# A nanobody against a YopX domain protein

An arginine stood out on one strand of the target, a YopX domain-containing protein from Bacteroidales, offering a positive charge beside a stretch of aromatic and aliphatic side chains. The binder was a 120-residue nanobody, numbered here sequentially rather than by an antibody scheme. All structures and effects on binding were computed, not measured.

Target sequence: MRRIAAHYIFWRQLYRMHYVELSDDHRLHGVFPLDGEIAGTEFYDGMLVVVVEGFNETNKLNGLNELNIEGSGVTNDVAIGDVVQLYRVHNGSSHQLF

Starting nanobody: QVQLQESGGGLVQAGGSLRLSCAASGSISSDADMGWYRQAPGKQRELVAHSVNDRMTFYADSVKGRFTISRDNAKNTVYLQMNSLKPEDTAVYYCNALLLIRLFDVNSYWGQGTQVTVSS

A model of the two together, with the target as the first chain:
Amino acid sequence: MRRIAAHYIFWRQLYRMHYVELSDDHRLHGVFPLDGEIAGTEFYDGMLVVVVEGFNETNKLNGLNELNIEGSGVTNDVAIGDVVQLYRVHNGSSHQLF
Amino acid sequence: QVQLQESGGGLVQAGGSLRLSCAASGSISSDADMGWYRQAPGKQRELVAHSVNDRMTFYADSVKGRFTISRDNAKNTVYLQMNSLKPEDTAVYYCNALLLIRLFDVNSYWGQGTQVTVSS
């Protein structure tokens, strides 16, 4: 079980100061408020975007611009229990974190 | 571009108080997120306090009731008032500012850190 925090989490909507909870096999357990002491929480400044497994093949700088154009739609298919990838958006770039 | 400059760190006896300041230079909107984080040797960086444009504040449980974040938007400065300090508060304290440019486009800025040492 991993908890990954950031200033923003995007999954279906934008969350401020939250963490993503992932199982060891990278399944989404949820997005929860970062409030108080949570042991073992990793922090990454910026935004974490929760996407479906396999998204990395389309994850180019232009691909993130397409995500921005469509707004929140790209993560709508991601459900609790799905295998996901986390992308960190930070200072003009993006990269797969997990 | 935004640059952050922390000040106010130092050595203080347990039970004492310190006030940290973080001045932001450059273009920063009043809606930017600003906050304080700390890192003790051998530990991960942890949230201390965070302010969302003066409307919402977040505190780590370990500092609630003792620390207060405040913000002066006219000066682009965020403050951390630290009261009832304990040796466990010893750490490097970092100021952070995060600007949301547009969805999926964020800029994050960190200061260089200021050392706080609380002696018993």

In the starting model, that arginine, Arg16, formed a salt bridge with the binder's Asp33 in CDR1. CDR2 lay against the target's Arg16 and Met17, while CDR3 reached across its His7, Tyr8, Phe10, Met47 and Asn91. Each trial altered the parent sequence, meaning the best design so far, and only predicted improvements were carried forward.

## The tip of CDR3

The first trial combined leucine 103 to phenylalanine with phenylalanine 104 to tyrosine. Both original residues had touched the target's Phe10 and Asn68, and Phe104 had also rested against its Met47, Val49 and Leu67. Relative to the parent sequence, predicted binding was far worse. No reliable pose emerged; the larger pair may not have fitted, but the trial could not separate their effects.

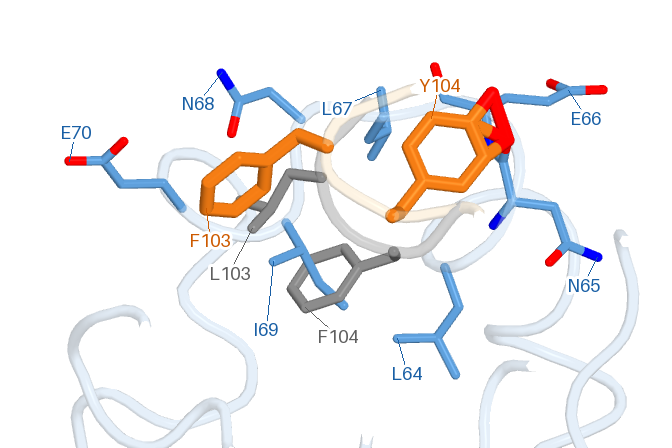
Leucine 103 to phenylalanine and phenylalanine 104 to tyrosine near target residues Leu64 to Glu70, with old side chains gray, new ones orange and the target's residues blue. In every panel, a dashed line is a polar contact in that particular model; a bond that most other predictions lack is treated as absent in the text.

Next came arginine 102 to lysine, at a residue that only grazed the target's Asn65. If tested, this variant would be expected to come out about level with the parent sequence. The lysine made no lasting contact, suggesting that the guanidinium group had contributed little.

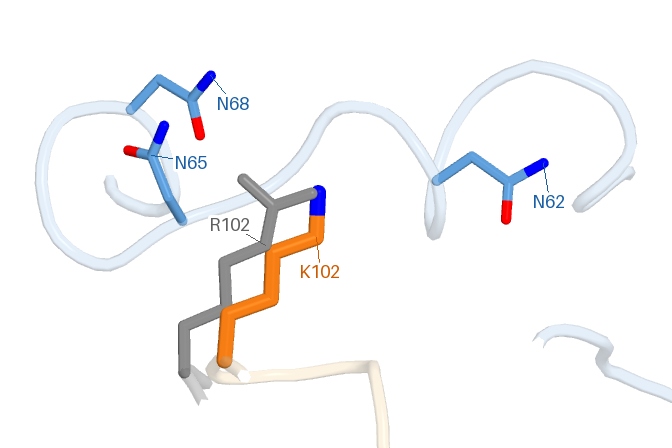
Arginine 102 to lysine, near the target's Asn62, Asn65 and Asn68.

Phenylalanine 104 to tyrosine was then tried alone, in the hydrophobic patch around the target's Phe10, Met47 and Val49. Modelled recognition of the target was poorer. The tyrosine stayed on that patch, traded Leu67 and Asn68 for Leu64, Asn65 and Gly71, and hydrogen-bonded to the last two. These bonds perhaps failed to repay the cost of taking a hydroxyl out of water and into nonpolar surroundings.

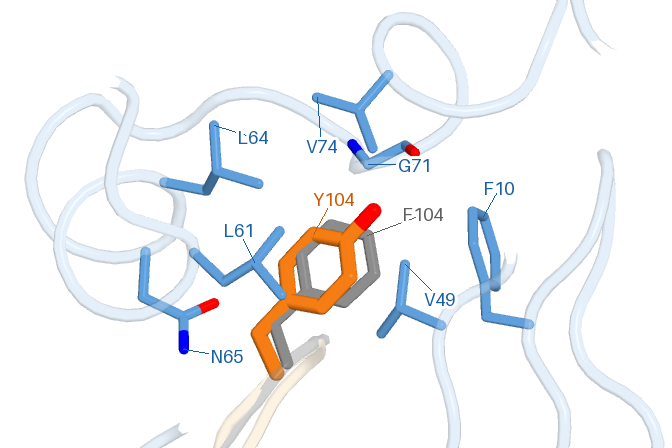
Phenylalanine 104 to tyrosine, among the target's Phe10, Val49, Leu61, Leu64, Asn65, Gly71 and Val74.

## Around the target's Arg16 and His7

In CDR1, aspartate 31 to tyrosine replaced a residue at the fringe of the target's Arg16. The binder's predicted hold on the target loosened. The ring barely reached Arg16, and the binder's Val106 lost the target's Val89. A polar residue may suit this peripheral position better than a large ring with little to cover.

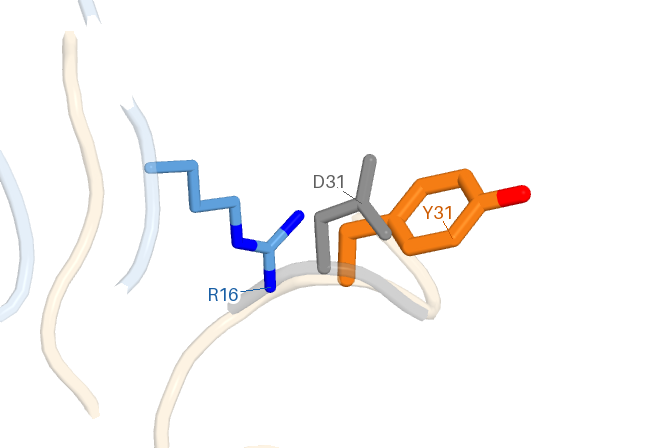
Aspartate 31 to tyrosine beside the target's Arg16, with the old binder laid onto the new pose.

The following trial paired methionine 56 to arginine in CDR2 with asparagine 96 to methionine in CDR3. Met56 had lacked a stable partner, and Asn96 had only brushed the target's His7. Computed engagement of the target intensified, and the variant became the parent sequence. Arg56 hydrogen-bonded to the backbone of the target's Arg16, Met17 and Leu34 and formed a salt bridge with its Asp35, while Met96 settled against His7. A guanidinium group is well suited to backbone carbonyls beside an acid, although this trial could not divide the credit.

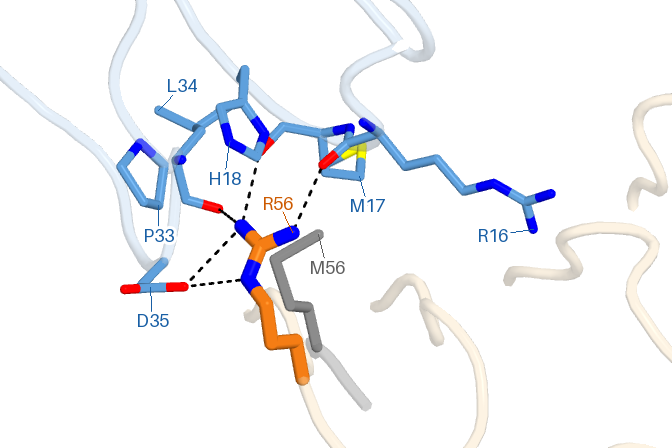
Methionine 56 to arginine, near the target's Arg16, Met17, Leu34 and Asp35, with the old binder laid onto the new pose.

Aspartate 31 to isoleucine returned to the position skirting the target's Arg16. With this substitution, predicted binding went down. The isoleucine found no partner, and the salt bridge from the binder's Arg56 to the target's Asp35 disappeared. As with tyrosine, a hydrophobic group seemed poorly placed here and may have disturbed nearby loops.

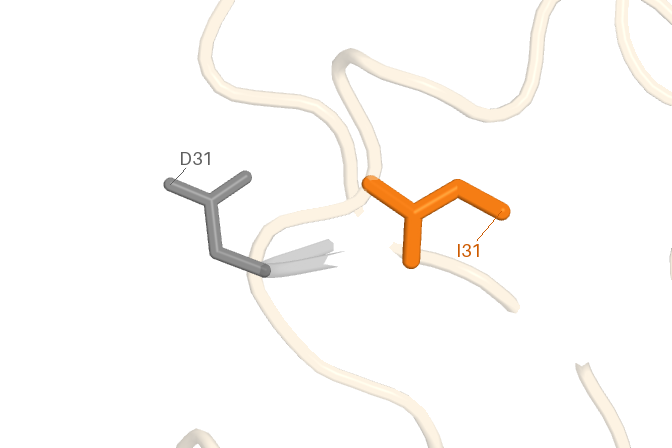
Aspartate 31 to isoleucine, with the old binder laid onto the new pose and no target residue close enough to draw.

## The margins of the CDR contacts

Arginine 102 to serine shortened a side chain that now leaned on the target's Asn65. Against the parent sequence, the prediction was roughly equivalent. Serine did not keep the contact, which, taken with the lysine result, implied that neither length nor charge mattered much here.

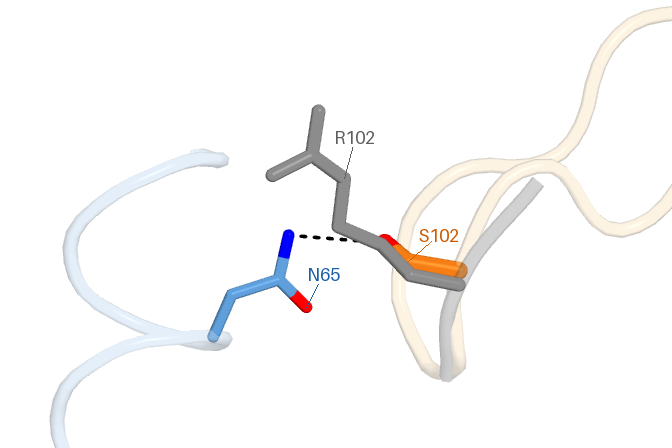
Arginine 102 to serine, beside the target's Asn65.

Histidine 50 to tyrosine in CDR2 was combined with aspartate 105 to glutamine in CDR3. His50 had lain against the target's Met17, while Asp105 had skimmed its Asn65 and Val89. The pair was expected to finish about even with the parent sequence. Tyr50 added the target's His7 and Gln105 stayed marginal, but the binder's Asp33 lost its contacts with the target's Tyr8, so gains and losses may have cancelled.

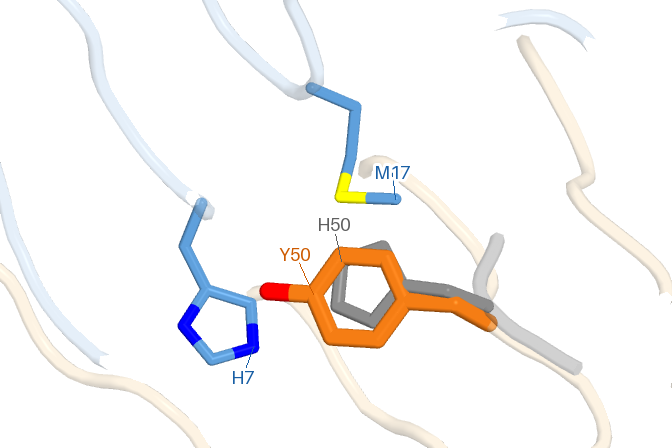
Histidine 50 to tyrosine, beside the target's His7 and Met17.

Asparagine 107 to tryptophan altered a CDR3 residue in slight contact with the target's loop at Asn91 and Gly92. Predicted recognition was better, and this design became the parent sequence. The indole lay against both residues, and the binder's Phe104 gained the target's Leu61. Glycine leaves the backbone exposed, which probably gave the flat ring a surface to rest on.

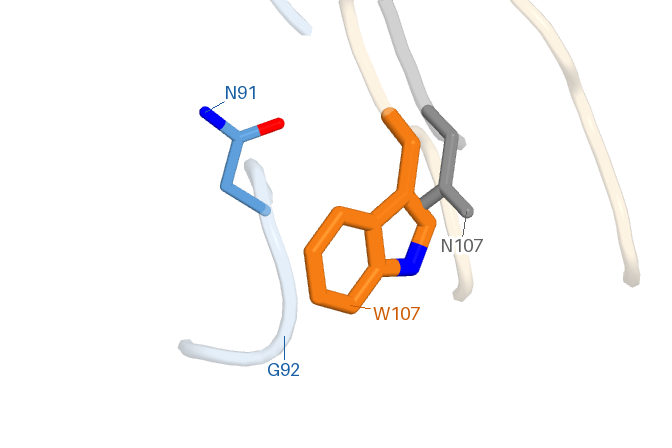
Asparagine 107 to tryptophan, beside the target's Asn91 and Gly92.

## The His7 and Tyr8 face and neighbouring CDR2

Leucine 98 to valine trimmed a CDR3 side chain resting on the target's His7 and Tyr8. The modelled hold was neither clearly tighter nor looser. Valine kept both contacts and the binder's Leu100 joined it on Tyr8, so a smaller aliphatic group appeared sufficient.

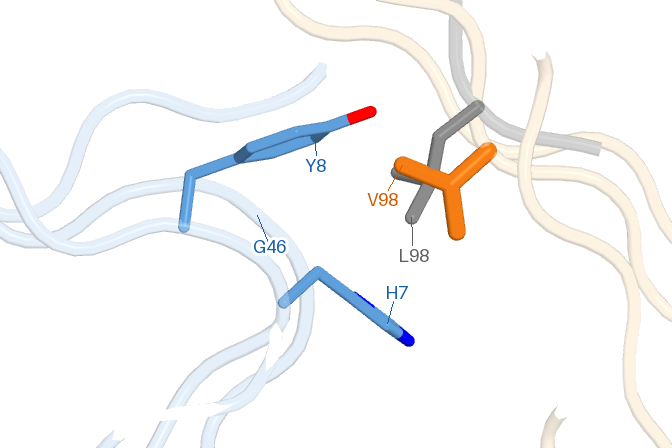
Leucine 98 to valine, near the target's His7, Tyr8 and Gly46.

Leucine 98 to tyrosine, on the same surface, was tried with leucine 103 to methionine, where the leucine had touched the target's Phe10. Computed engagement waned. Tyr98 extended to the target's Gly46 and hydrogen-bonded to its Asp45, and Met103 added its Ile69. However, the binder's Met96 lost the target's His7, and its Asp33 no longer lay against Tyr8. The ring may have crowded its neighbours, though the methionine could also have been responsible.

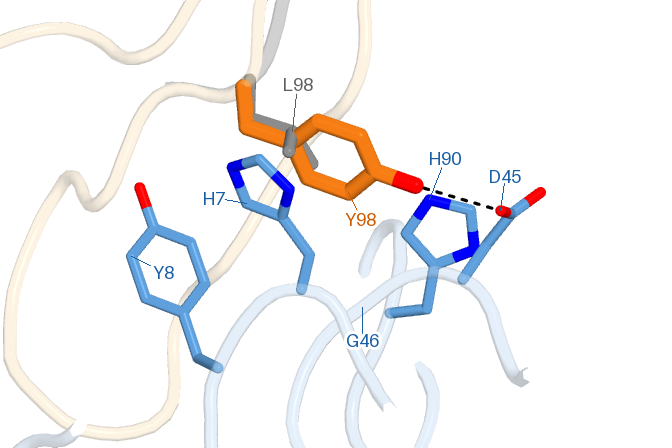
Leucine 98 to tyrosine, near the target's His7, Tyr8, Asp45, Gly46 and His90.

Methionine 96 to asparagine was then paired with leucine 98 to valine; both old residues had contacted the target's His7, and Leu98 also its Tyr8. Predicted binding stayed about where it was. Asn96 hydrogen-bonded to His7, and Val98 kept only that histidine. Since valine alone had been neutral, Met96 seemed dispensable in this setting, pointing indirectly to Arg56 as the main source of the earlier gain.

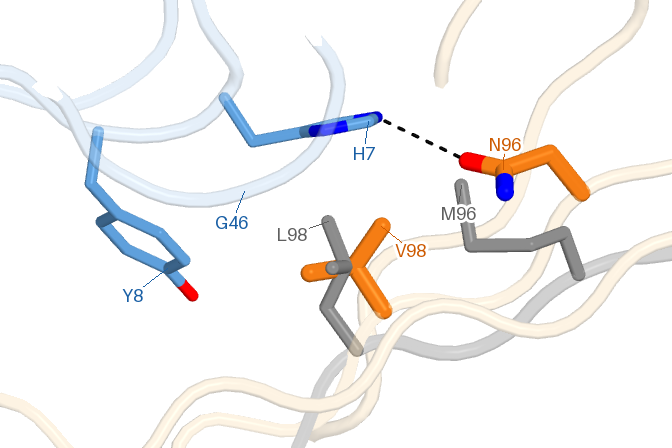
Methionine 96 to asparagine and leucine 98 to valine, near the target's His7, Tyr8 and Gly46.

Another trial joined asparagine 53 to aspartate, at a CDR2 position without a steady partner, to methionine 96 to asparagine, which again replaced the methionine on the target's His7. Compared with the parent sequence, the computed result was worse. Asp53 scarcely reached the target's Arg16, Asn96 only brushed its His7 and Asp45, and the binder's Val52 lost Arg16. This time the asparagine made no hydrogen bond to offset the lost packing, a possible explanation, though neither substitution was isolated.

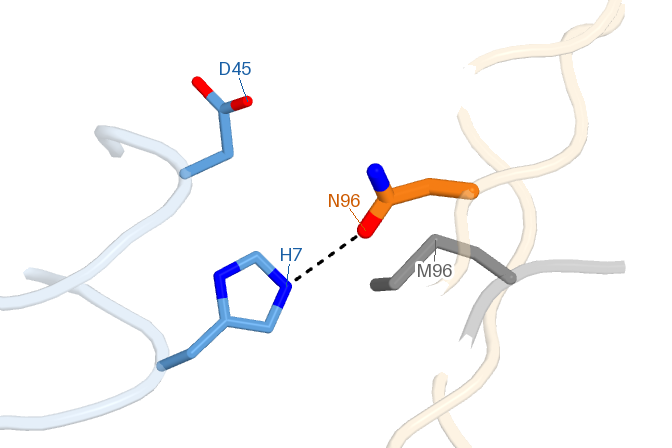
Methionine 96 to asparagine, near the target's His7 and Asp45.

Arginine 55 to glycine removed a CDR2 side chain that made no consistent contact. This variant was expected to fall behind the parent sequence. Glycine made none either, so direct contacts did not explain the result. A more flexible loop might account for the binder's Val52 leaving the target's Met17 and its Asp33 leaving Tyr8.

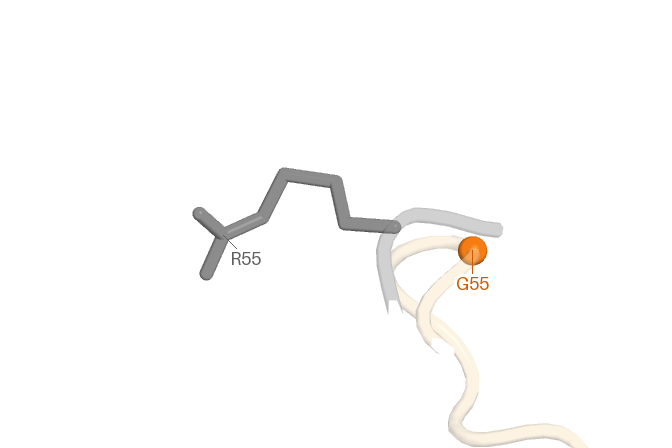
Arginine 55 to glycine, with the old binder laid onto the new pose and no target residue close enough to draw.

Asparagine 53 to aspartate, at the unengaged CDR2 position, was next combined with leucine 98 to valine over the target's His7 and Tyr8. Modelled recognition remained essentially intact. Val98 held both contacts and Asp53 again only grazed the target's Arg16. The acid thus appeared tolerated here, but formed no salt bridge.

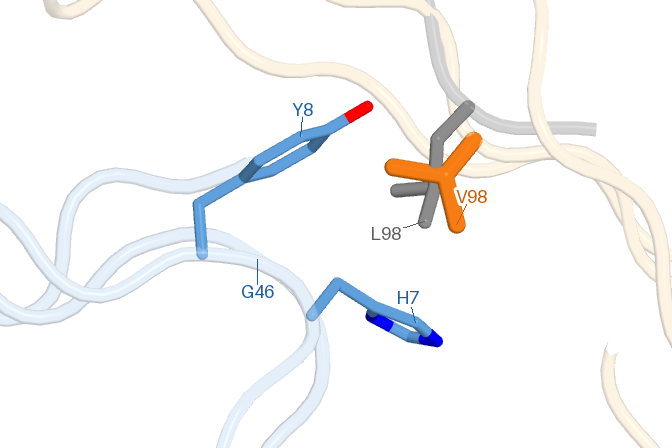
Leucine 98 to valine, beside the target's His7, Tyr8 and Gly46.

## Aromatic contacts and the edge of CDR1

Tryptophan 107 to tyrosine exchanged the ring lying on the target's Asn91 and Gly92. The predicted hold was about as tight as before. Tyrosine covered the same residues, suggesting that a flat aromatic face mattered more than the indole itself.

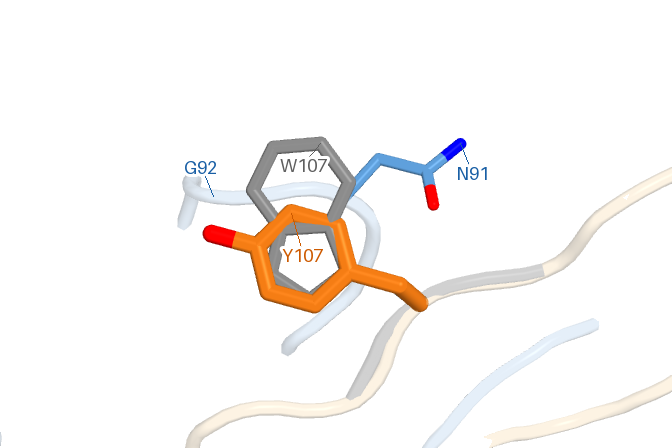
Tryptophan 107 to tyrosine, beside the target's Asn91 and Gly92.

Phenylalanine 58 to serine altered a CDR2 residue spanning the target's Met17, Leu34, Gly36 and Glu37. Engagement weakened in the model. Serine hardly reached this surface, and the binder's Arg56 lost its hydrogen bond to the backbone of the target's Leu34. The ring had probably both covered the loop and steadied the arginine.

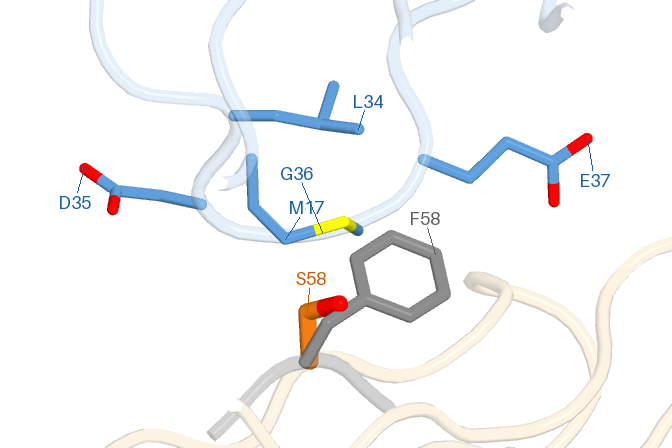
Phenylalanine 58 to serine, near the target's Met17 and Leu34 to Glu37.

Aspartate 31 to glutamine revisited the residue bordering the target's Arg16. Predicted binding was largely unchanged. Glutamine made no persistent contact, so, set against tyrosine and isoleucine, the position appeared to favor polarity without needing a negative charge.

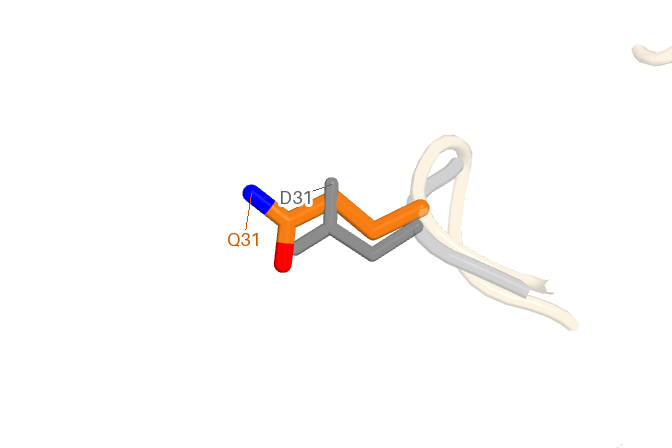
Aspartate 31 to glutamine, with no target residue close enough to draw.

Phenylalanine 104 to lysine was combined with serine 108 to alanine. Phe104 had sat among the target's Phe10, Met47, Val49, Leu61, Asn65, Gly71 and Val74, and Ser108 had hydrogen-bonded to its His90 and, through the backbone, to Asn91. Relative to the parent sequence, the prediction was far worse. The model gave no dependable pose. Placing a charge in a hydrophobic pocket was the likelier cause, given the tyrosine result, but losing the serine hydroxyl may have contributed.

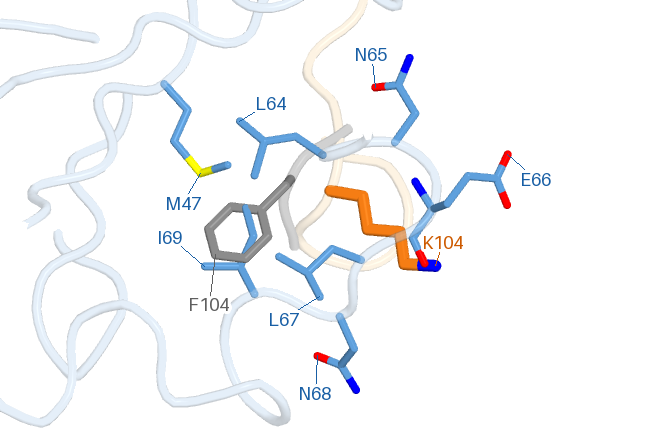
Phenylalanine 104 to lysine, near the target's Met47 and Leu64 to Ile69.

## What the target wants from a binder

The best design carried methionine 56 to arginine, asparagine 96 to methionine and asparagine 107 to tryptophan. It was predicted to bind far better than the starting nanobody, with moderate confidence in the modelled interface.

Final nanobody: QVQLQESGGGLVQAGGSLRLSCAASGSISSDADMGWYRQAPGKQRELVAHSVNDRRTFYADSVKGRFTISRDNAKNTVYLQMNSLKPEDTAVYYCMALLLIRLFDVWSYWGQGTQVTVSS

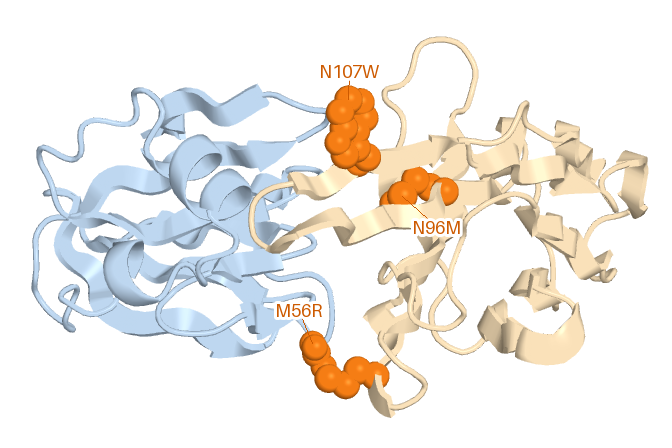
The whole final complex, with the target pale blue, the binder pale orange and side chains that differ from the start as orange spheres.

The predictions favored phenylalanine at binder position 104, in the pocket around the target's Phe10, Met47 and Val49, and an aromatic ring at 107 over its Asn91 and Gly92. In CDR2 they favored phenylalanine at 58 and, on less direct evidence, arginine at 56, facing the target's Asp35 and nearby backbone. The binder's Asp33 salt bridge to Arg16 and its Val106 backbone bond to Asn91 were present in both the starting and final models, but were never tested by substitution.

Leucine or valine sufficed at binder position 98, position 102 was permissive, and methionine at 96 was not always needed. The predictions argued against a hydroxyl or charge at 104, hydrophobic residues at 31, glycine at 55 and a small side chain at 58. Extra contacts alone were no guarantee of better predicted binding; the favored side chains matched the chemistry of the surface beneath them.